Q: The target is cathepsin K from Percomorphaceae, possibly just one domain of it: MPKQKQHCSYNAAAKTAECKGFEEIPEGNELALAAALSEVGPLSVAINAKGLQFQFYGQGIYYNPECNEDKLNHAMLLVGYGETPEGKKYWIVKNSHGVLWGQQGYIWIARDRENHCGIASDASYPLM

The starting nanobody, numbered sequentially along its chain, is: EVQLVESGGGLVQAGGSLRLSCVASGITLENSVNAWYRQPPGNERDWVATIVLERAFYADSVKGRFTVSRDNAKNTLYLQMNSLEPEDTATYYCWDFDAEIWGQGTLVTVSS

A model of the two together, with the target as the first chain:
């Protein structure tokens, strides 16, 4: 069964994304995404991974002015979030491309930058 | 073969402590995302804690009482559980994102 995702809904067998007194994540709402992460743990997310900036990401906070929230084409695992001493906010996201890409396989995606690359558009529990 | 094996569960009185272990074979835990989940009797599986590199994240219900850690040399994930309460009664599972596998679980029963 294909999973429908803008909310806490779900598949039947392995893992159900039921709302445990938690409201569905409003599409594009980064505050709600952070709350969900803190309540239910790692989330599958999808982004628009457009252009060479994603391919060659090495370190730092990823911000790509060419991406948008319309064409989500790359799934990853959202595991946390943070903020630099200078106040720059980011999501901590694990790519599945091994430890040589990015920061040991992780990317820090700009957070609270208008749903950057669609990070808050299609979150769900990880599939089994 | 790839597997995760949890151990350390048992019966403990409220206020007590337990340390759970999860030994990985066939995969390496270092640089992966590892987590503990638990399934209370008759309920769905709930997230408990995640460790990524050297950062740990906790569900609010266990924050301050549970500590997740990883020993990369022993390829083992740990969960130190202190100040246990009856609502902590559950089967505890470890999870590895890169391999997309779960262990078989270890039962923790906290009595009043």
């Amino acid at each position: 069964m294909p999973k429908q995702k803008q909310h806490c809904s779900y598949n039947a067998a392995a893992k159900t994304a039921e709302c445990k007194g938690f409201e569905e994540i409003p599409e594009g709402n980064e505050l709600a995404l952070a709350a969900a992460l803190s309540e239910v743990g790692p989330l599958s997310v999808a982004i628009n991974a457009k252009g060479l900036q994603f391919q060659f990401y090495g370190q730092g906070i990823y911000y790509n002015p060419e991406c948008n929230e319309d064409k989500l084409n790359h799934a990853m695992l959202l595991v946390g979030y943070g903020e630099t001493p200078e106040g720059k906010k980011y999501w901590i996201v694990k790519n599945s491309h091994g430890v040589l890409w990015g920061q040991q396989g992780y990317i820090w995606i700009a957070r609270d930058r208008e749903n950057h690359c669609g990070i808050a558009s299609d979150a769900s529990y990880p599939l089994m | 073969e790839v597997q995760l094996v949890e151990s350390g569960g048992g019966l403990v009185q409220a206020g007590g402590s337990l340390r759970l272990s999860c030994v990985a074979s066939g995969i390496t835990l270092e640089n992966s995302v590892n987590a503990w989940y638990r399934q209370p009797p008759g309920n769905e599986r709930d997230w408990v804690a995640t460790i990524v590199l050297e950062r740990a994240f906790y569900a609010d219900s266990v924050k301050g009482r549970f500590t997740v850690s990883r020993d990369n040399a022993k390829n083992t994930l740990y969960l130190q559980m202190n100040s246990l309460e009856p609502e902590d009664t559950a089967t505890y599972y470890c999870w590895d994102f890169d391999a997309e596998i779960w262990g078989q679980g270890t039962l923790v029963t906290v009595s009043s």

A: Every structure here is computed, and each change in binding reflects how a model rates that variant's interface, with nothing measured.

Q: What happens with V33H in the binder's CDR1, plus L53Y and F57Q in CDR2?

A: Predicted affinity falls. Three hydrophobic side chains become more polar, but neither design has a reliable pose, so contacts cannot explain the drop. The starting design remains the reference.

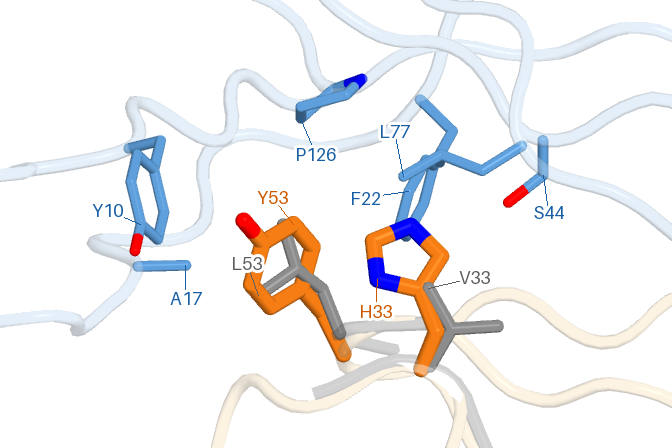
V33H and L53Y near target F22, S44 and L77, with the old binder laid onto the new pose, old side chains gray, new ones orange and target residues blue. Only one of the repeated predictions is pictured each time, with dashes for its possible hydrogen bonds; the text counts only contacts that most of the models share.

Q: What about V52A and F57P in CDR2, with F97M in CDR3?

A: This candidate scores below the reference. It removes two aromatic rings and adds a backbone-constraining proline, though its placement is too uncertain to suggest which change matters.

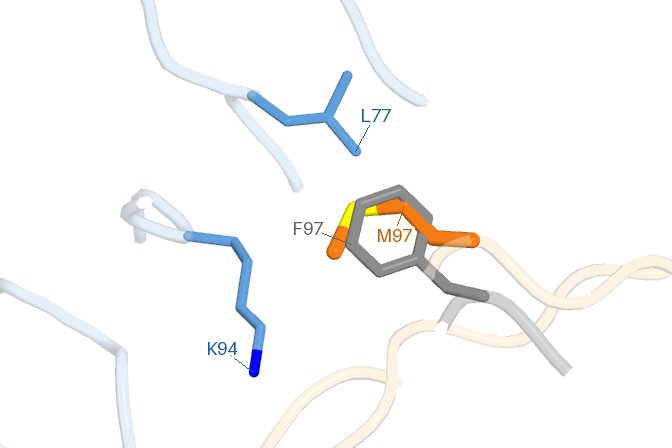
F97M with target L77 and K94.

Q: And V33R with L53I?

A: Computed binding goes down. Isoleucine is a modest change from leucine, while arginine adds length and charge, but again there are no dependable contacts to interpret.

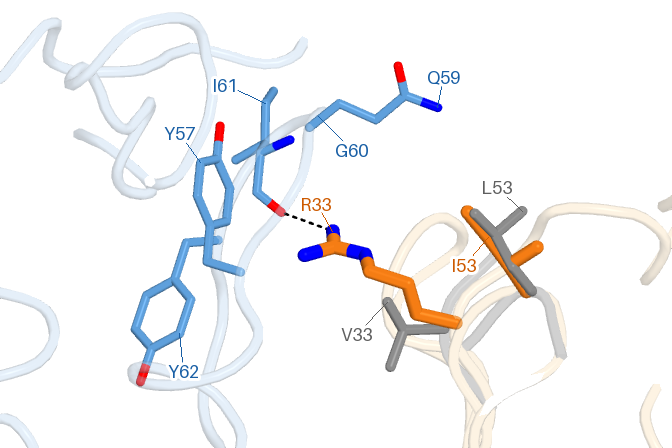
V33R and L53I near target Y57, Q59 and Y62, with the old binder laid onto the new pose.

Q: How does N31Y in CDR1 fare alongside L53N and F97V?

A: The candidate is expected to be a weaker binder. CDR1 gains a ring while the other loops lose hydrophobic surface, and the model still finds no convincing placement.

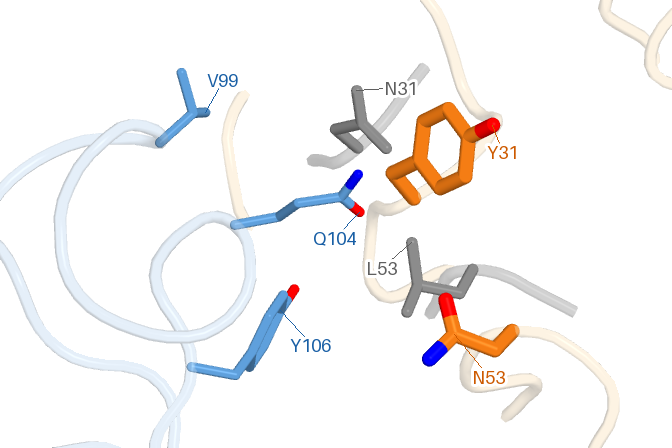
N31Y and L53N with target V99, Q104 and Y106.

Q: What do V33T, T50S in CDR2, and F97L do?

A: Predicted affinity rises, and this becomes the reference. A credible pose emerges on the target's strands. Binder T33 hydrogen-bonds to target Y106, including through backbone, L97 rests against target L77 and K94, and S50 grazes target P42. No single mutation can be credited.

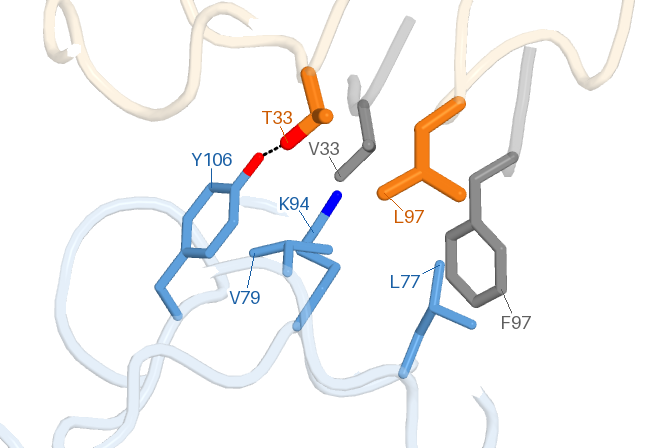
V33T and F97L with target L77, V79, K94 and Y106.

Q: From there, what about T33K with R55K and A59S in CDR2?

A: Computed binding goes down sharply, and the pose becomes unreliable. In the reference, T33 hydrogen-bonds to target Y106, R55 does so to target Y90, and A59 brushes target S38 and E39. A long, charged lysine may fit poorly where threonine sat.

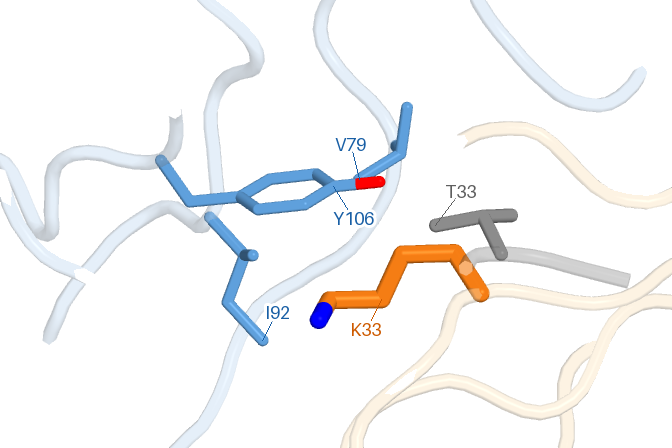
T33K with target V79, I92 and Y106.

Q: Suppose the mutations are S50K, F57R and L97V?

A: That scores far below the reference, with no trustworthy pose. Binder S50 lay by target P42, F57 against target G80, and L97 against target L77 and K94. Two positive charges probably suit this largely nonpolar surface badly, and valine has less reach than leucine.

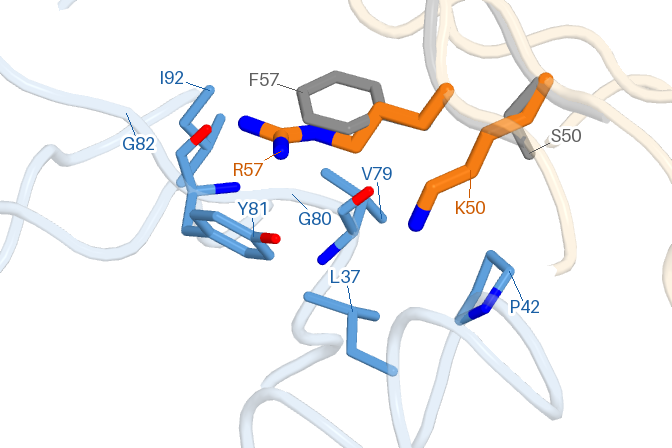
F57R and S50K near target P42, V79 and G80, with the variant laid onto the earlier pose.

Q: And V52T, L53S and Y58A, all in CDR2?

A: Predicted affinity decreases steeply, and the placement is lost. Binder V52 had covered target V79 and I92, L53 leaned on target Y106, and Y58 skimmed target S38. Putting hydroxyls in place of hydrophobic groups plausibly weakens that packing.

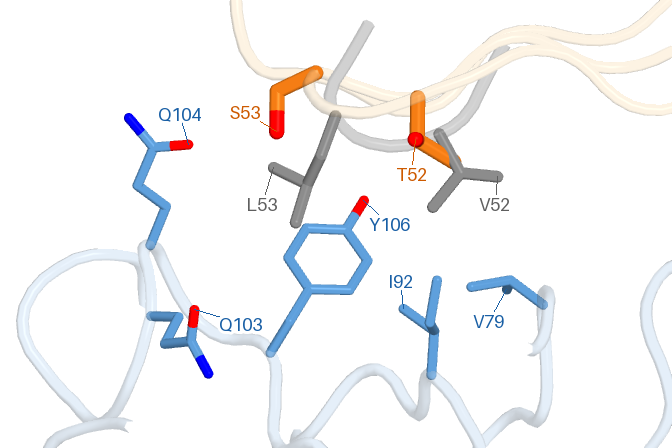
V52T and L53S near target V79, I92 and Y106, with the variant laid onto the earlier pose.

Q: What comes of R55A with L97F?

A: Computed binding goes up, making this the new reference. Position 55 gives up its hydrogen bond to target Y90 and has no steady contact. Where leucine met target L77 and K94, the restored phenylalanine meets target P42, L77 and P126, a nonpolar patch that should suit a ring.

The pose also shifts. Binder D46 gains a salt bridge to target K20, and binder W95 replaces R45 against target M128. Either mutation could be responsible.

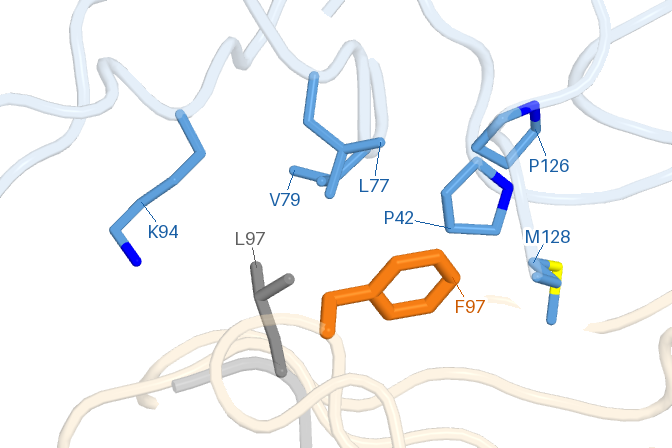
L97F with target P42, L77 and P126.

Q: How about T33L and F57L?

A: The candidate is expected to be a much weaker binder, without a dependable pose. Binder T33 had touched target V79 and hydrogen-bonded to target Y106, while F57 lay on target G80. Leucine may be too large at 33, or cover the exposed backbone at that glycine less well than a flat ring.

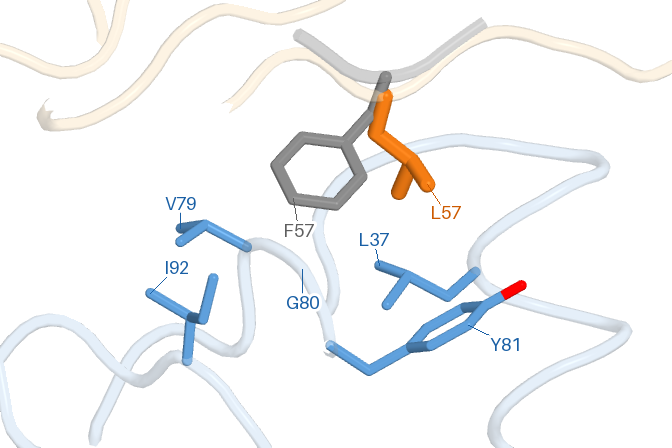
F57L with target V79, G80 and I92.

Q: What if S50Q joins F97I and D98K in CDR3?

A: Predicted affinity falls a long way, and the pose is no longer credible. Binder D98 formed a salt bridge with target K94, so lysine would turn attraction into repulsion. The ring on target P42, L77 and P126 also goes, and glutamine may crowd the spot where serine grazed target P42.

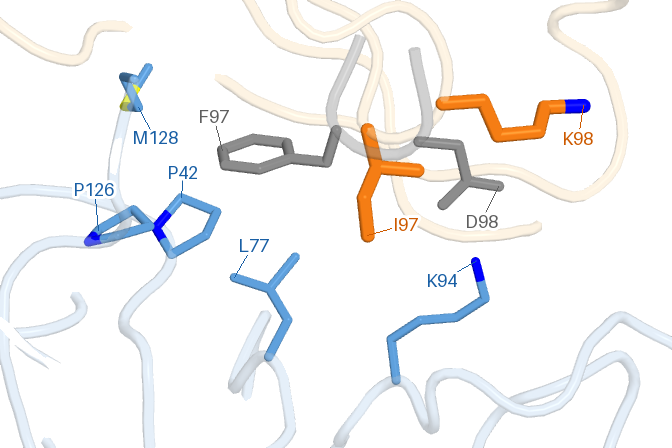
F97I and D98K near target P42, L77 and K94, with the variant laid onto the earlier pose.

Q: And S32Y in CDR1 with F97H?

A: This scores well below the reference and has no reliable placement. Binder S32 only brushed target K94 and Y106, and there may be no room for tyrosine. Histidine keeps a ring at 97, but a smaller, polar one, probably less suited to the target's leucine and prolines.

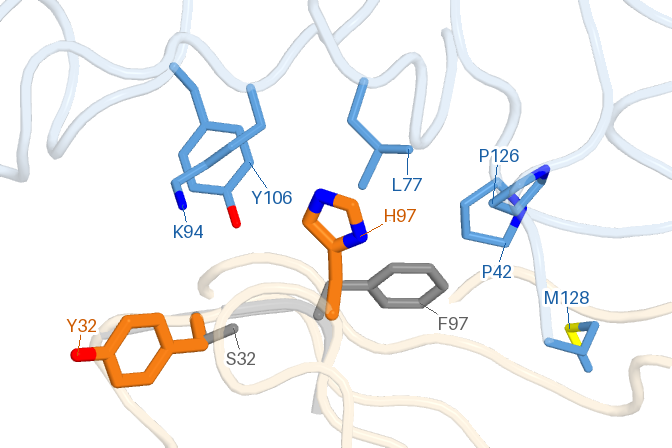
F97H and S32Y with target P42, L77, K94 and Y106.

Q: What do S32R and V52M give?

A: Computed binding goes down a great deal, leaving the pose uncertain. Arginine would bring positive charge to where serine bordered target K94. Methionine is hydrophobic like the valine that sat on target V79 and Y106, but may be too long.

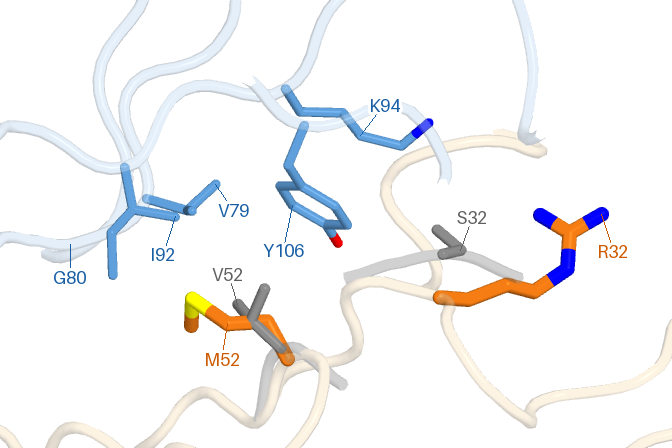
V52M and S32R with target V79, K94 and Y106.

Q: How do T33V, N34T and V52A fare together?

A: Predicted affinity increases greatly, and the candidate becomes the reference. Position 33 loses its hydrogen bond to target Y106, but valine, similar in shape to threonine, nestles against target L77, V79, K94 and Y106. Binder A52 keeps valine's contacts with target V79 and Y106, and binder F57 now reaches target V79 too. Position 34 has no steady contact before or after.

Smaller alanine may let the loops settle closer, though the mutations are not separated here. V52A also appeared in an earlier losing candidate, so its neighbours seem to matter.

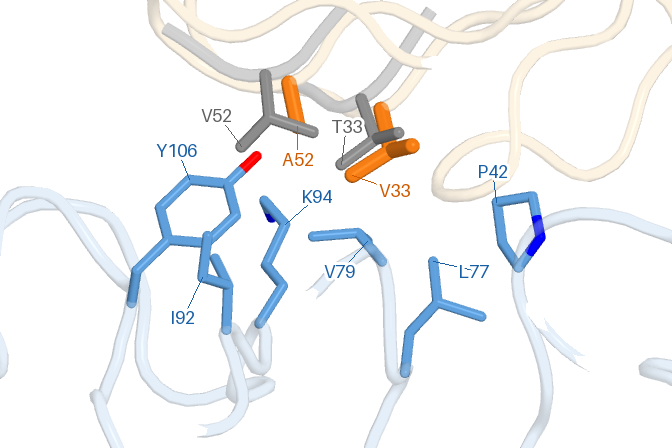
T33V and V52A with target L77, V79, K94 and Y106.

Q: What about F57R with F97V?

A: A far weaker binder is expected, with no convincing pose. Binder F57 covered target V79, G80 and I92, and F97 covered target P42, L77 and P126. Charged arginine and short valine seem poor substitutes for rings on those nonpolar patches.

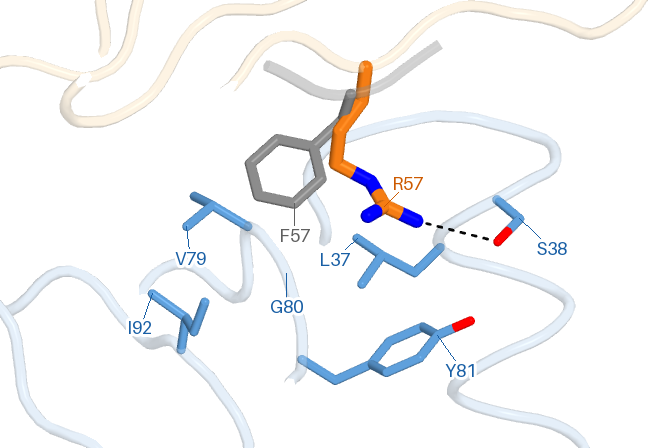
F57R with target V79, G80 and I92.

Q: And V33L with F97L?

A: Predicted affinity falls heavily, and the pose is lost. Binder V33 fitted among target L77, V79, K94 and Y106, and F97 spanned target P42, L77 and P126. Both replacements remain hydrophobic, so shape probably matters. Leucine at 97 was compatible with an earlier pose, which casts some suspicion on the extra bulk at 33.

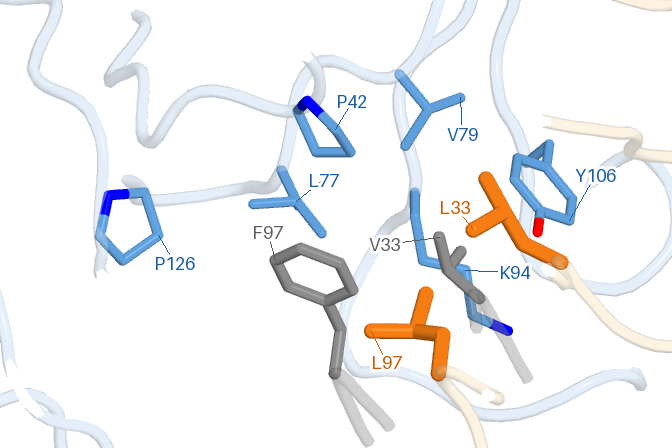
V33L and F97L with target L77, V79, Y106 and P126.

Q: Which design comes out best?

A: The candidate that added T33V, N34T and V52A, which scores far above the start and has a confidently modelled interface: EVQLVESGGGLVQAGGSLRLSCVASGITLENSVTAWYRQPPGNERDWVASIALEAAFYADSVKGRFTVSRDNAKNTLYLQMNSLEPEDTATYYCWDFDAEIWGQGTLVTVSS

Its net mutations are N34T, T50S, V52A and R55A. Positions 33 and 97 end as they began, so those residues alone were not enough for a reliable pose.

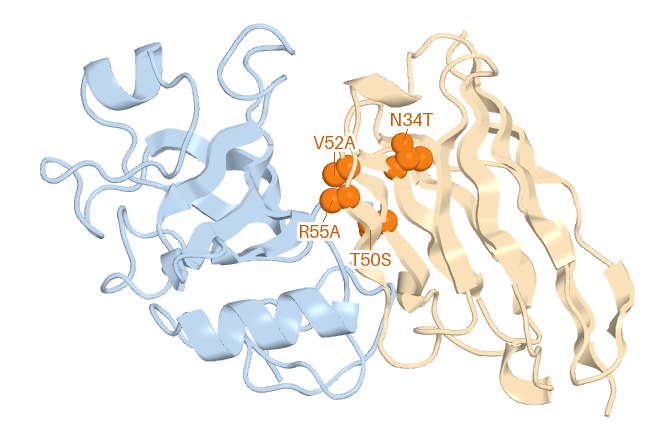
The whole final complex, with the target pale blue, the binder pale orange and side chains that differ from the start as orange spheres.

Q: What does this target want from a binder?

A: The predictions favor close hydrophobic packing across its strands. That means compact valine at binder 33 and alanine at 52 over target V79 and Y106, with L53 against target Q104 and Y106. Phenylalanine is favored at 57, over target V79, G80 and I92, and at 97, over target P42, L77 and P126. A small serine at 50 fits beside target P42.

Acidic binder D46 and D98 pair with target K20 and K94, and binder N31 makes a backbone hydrogen bond to that same K94. The framework contributes too: W47 lies along target S38 to P42, while Y37 and W102 join CDR3's W95 around target M128.

The predictions disfavor larger side chains at binder 32, 33, 50 and 52, positive charge near target K94 or the nonpolar patches, and loss of either phenylalanine. Since every candidate combines mutations, these preferences remain inferences.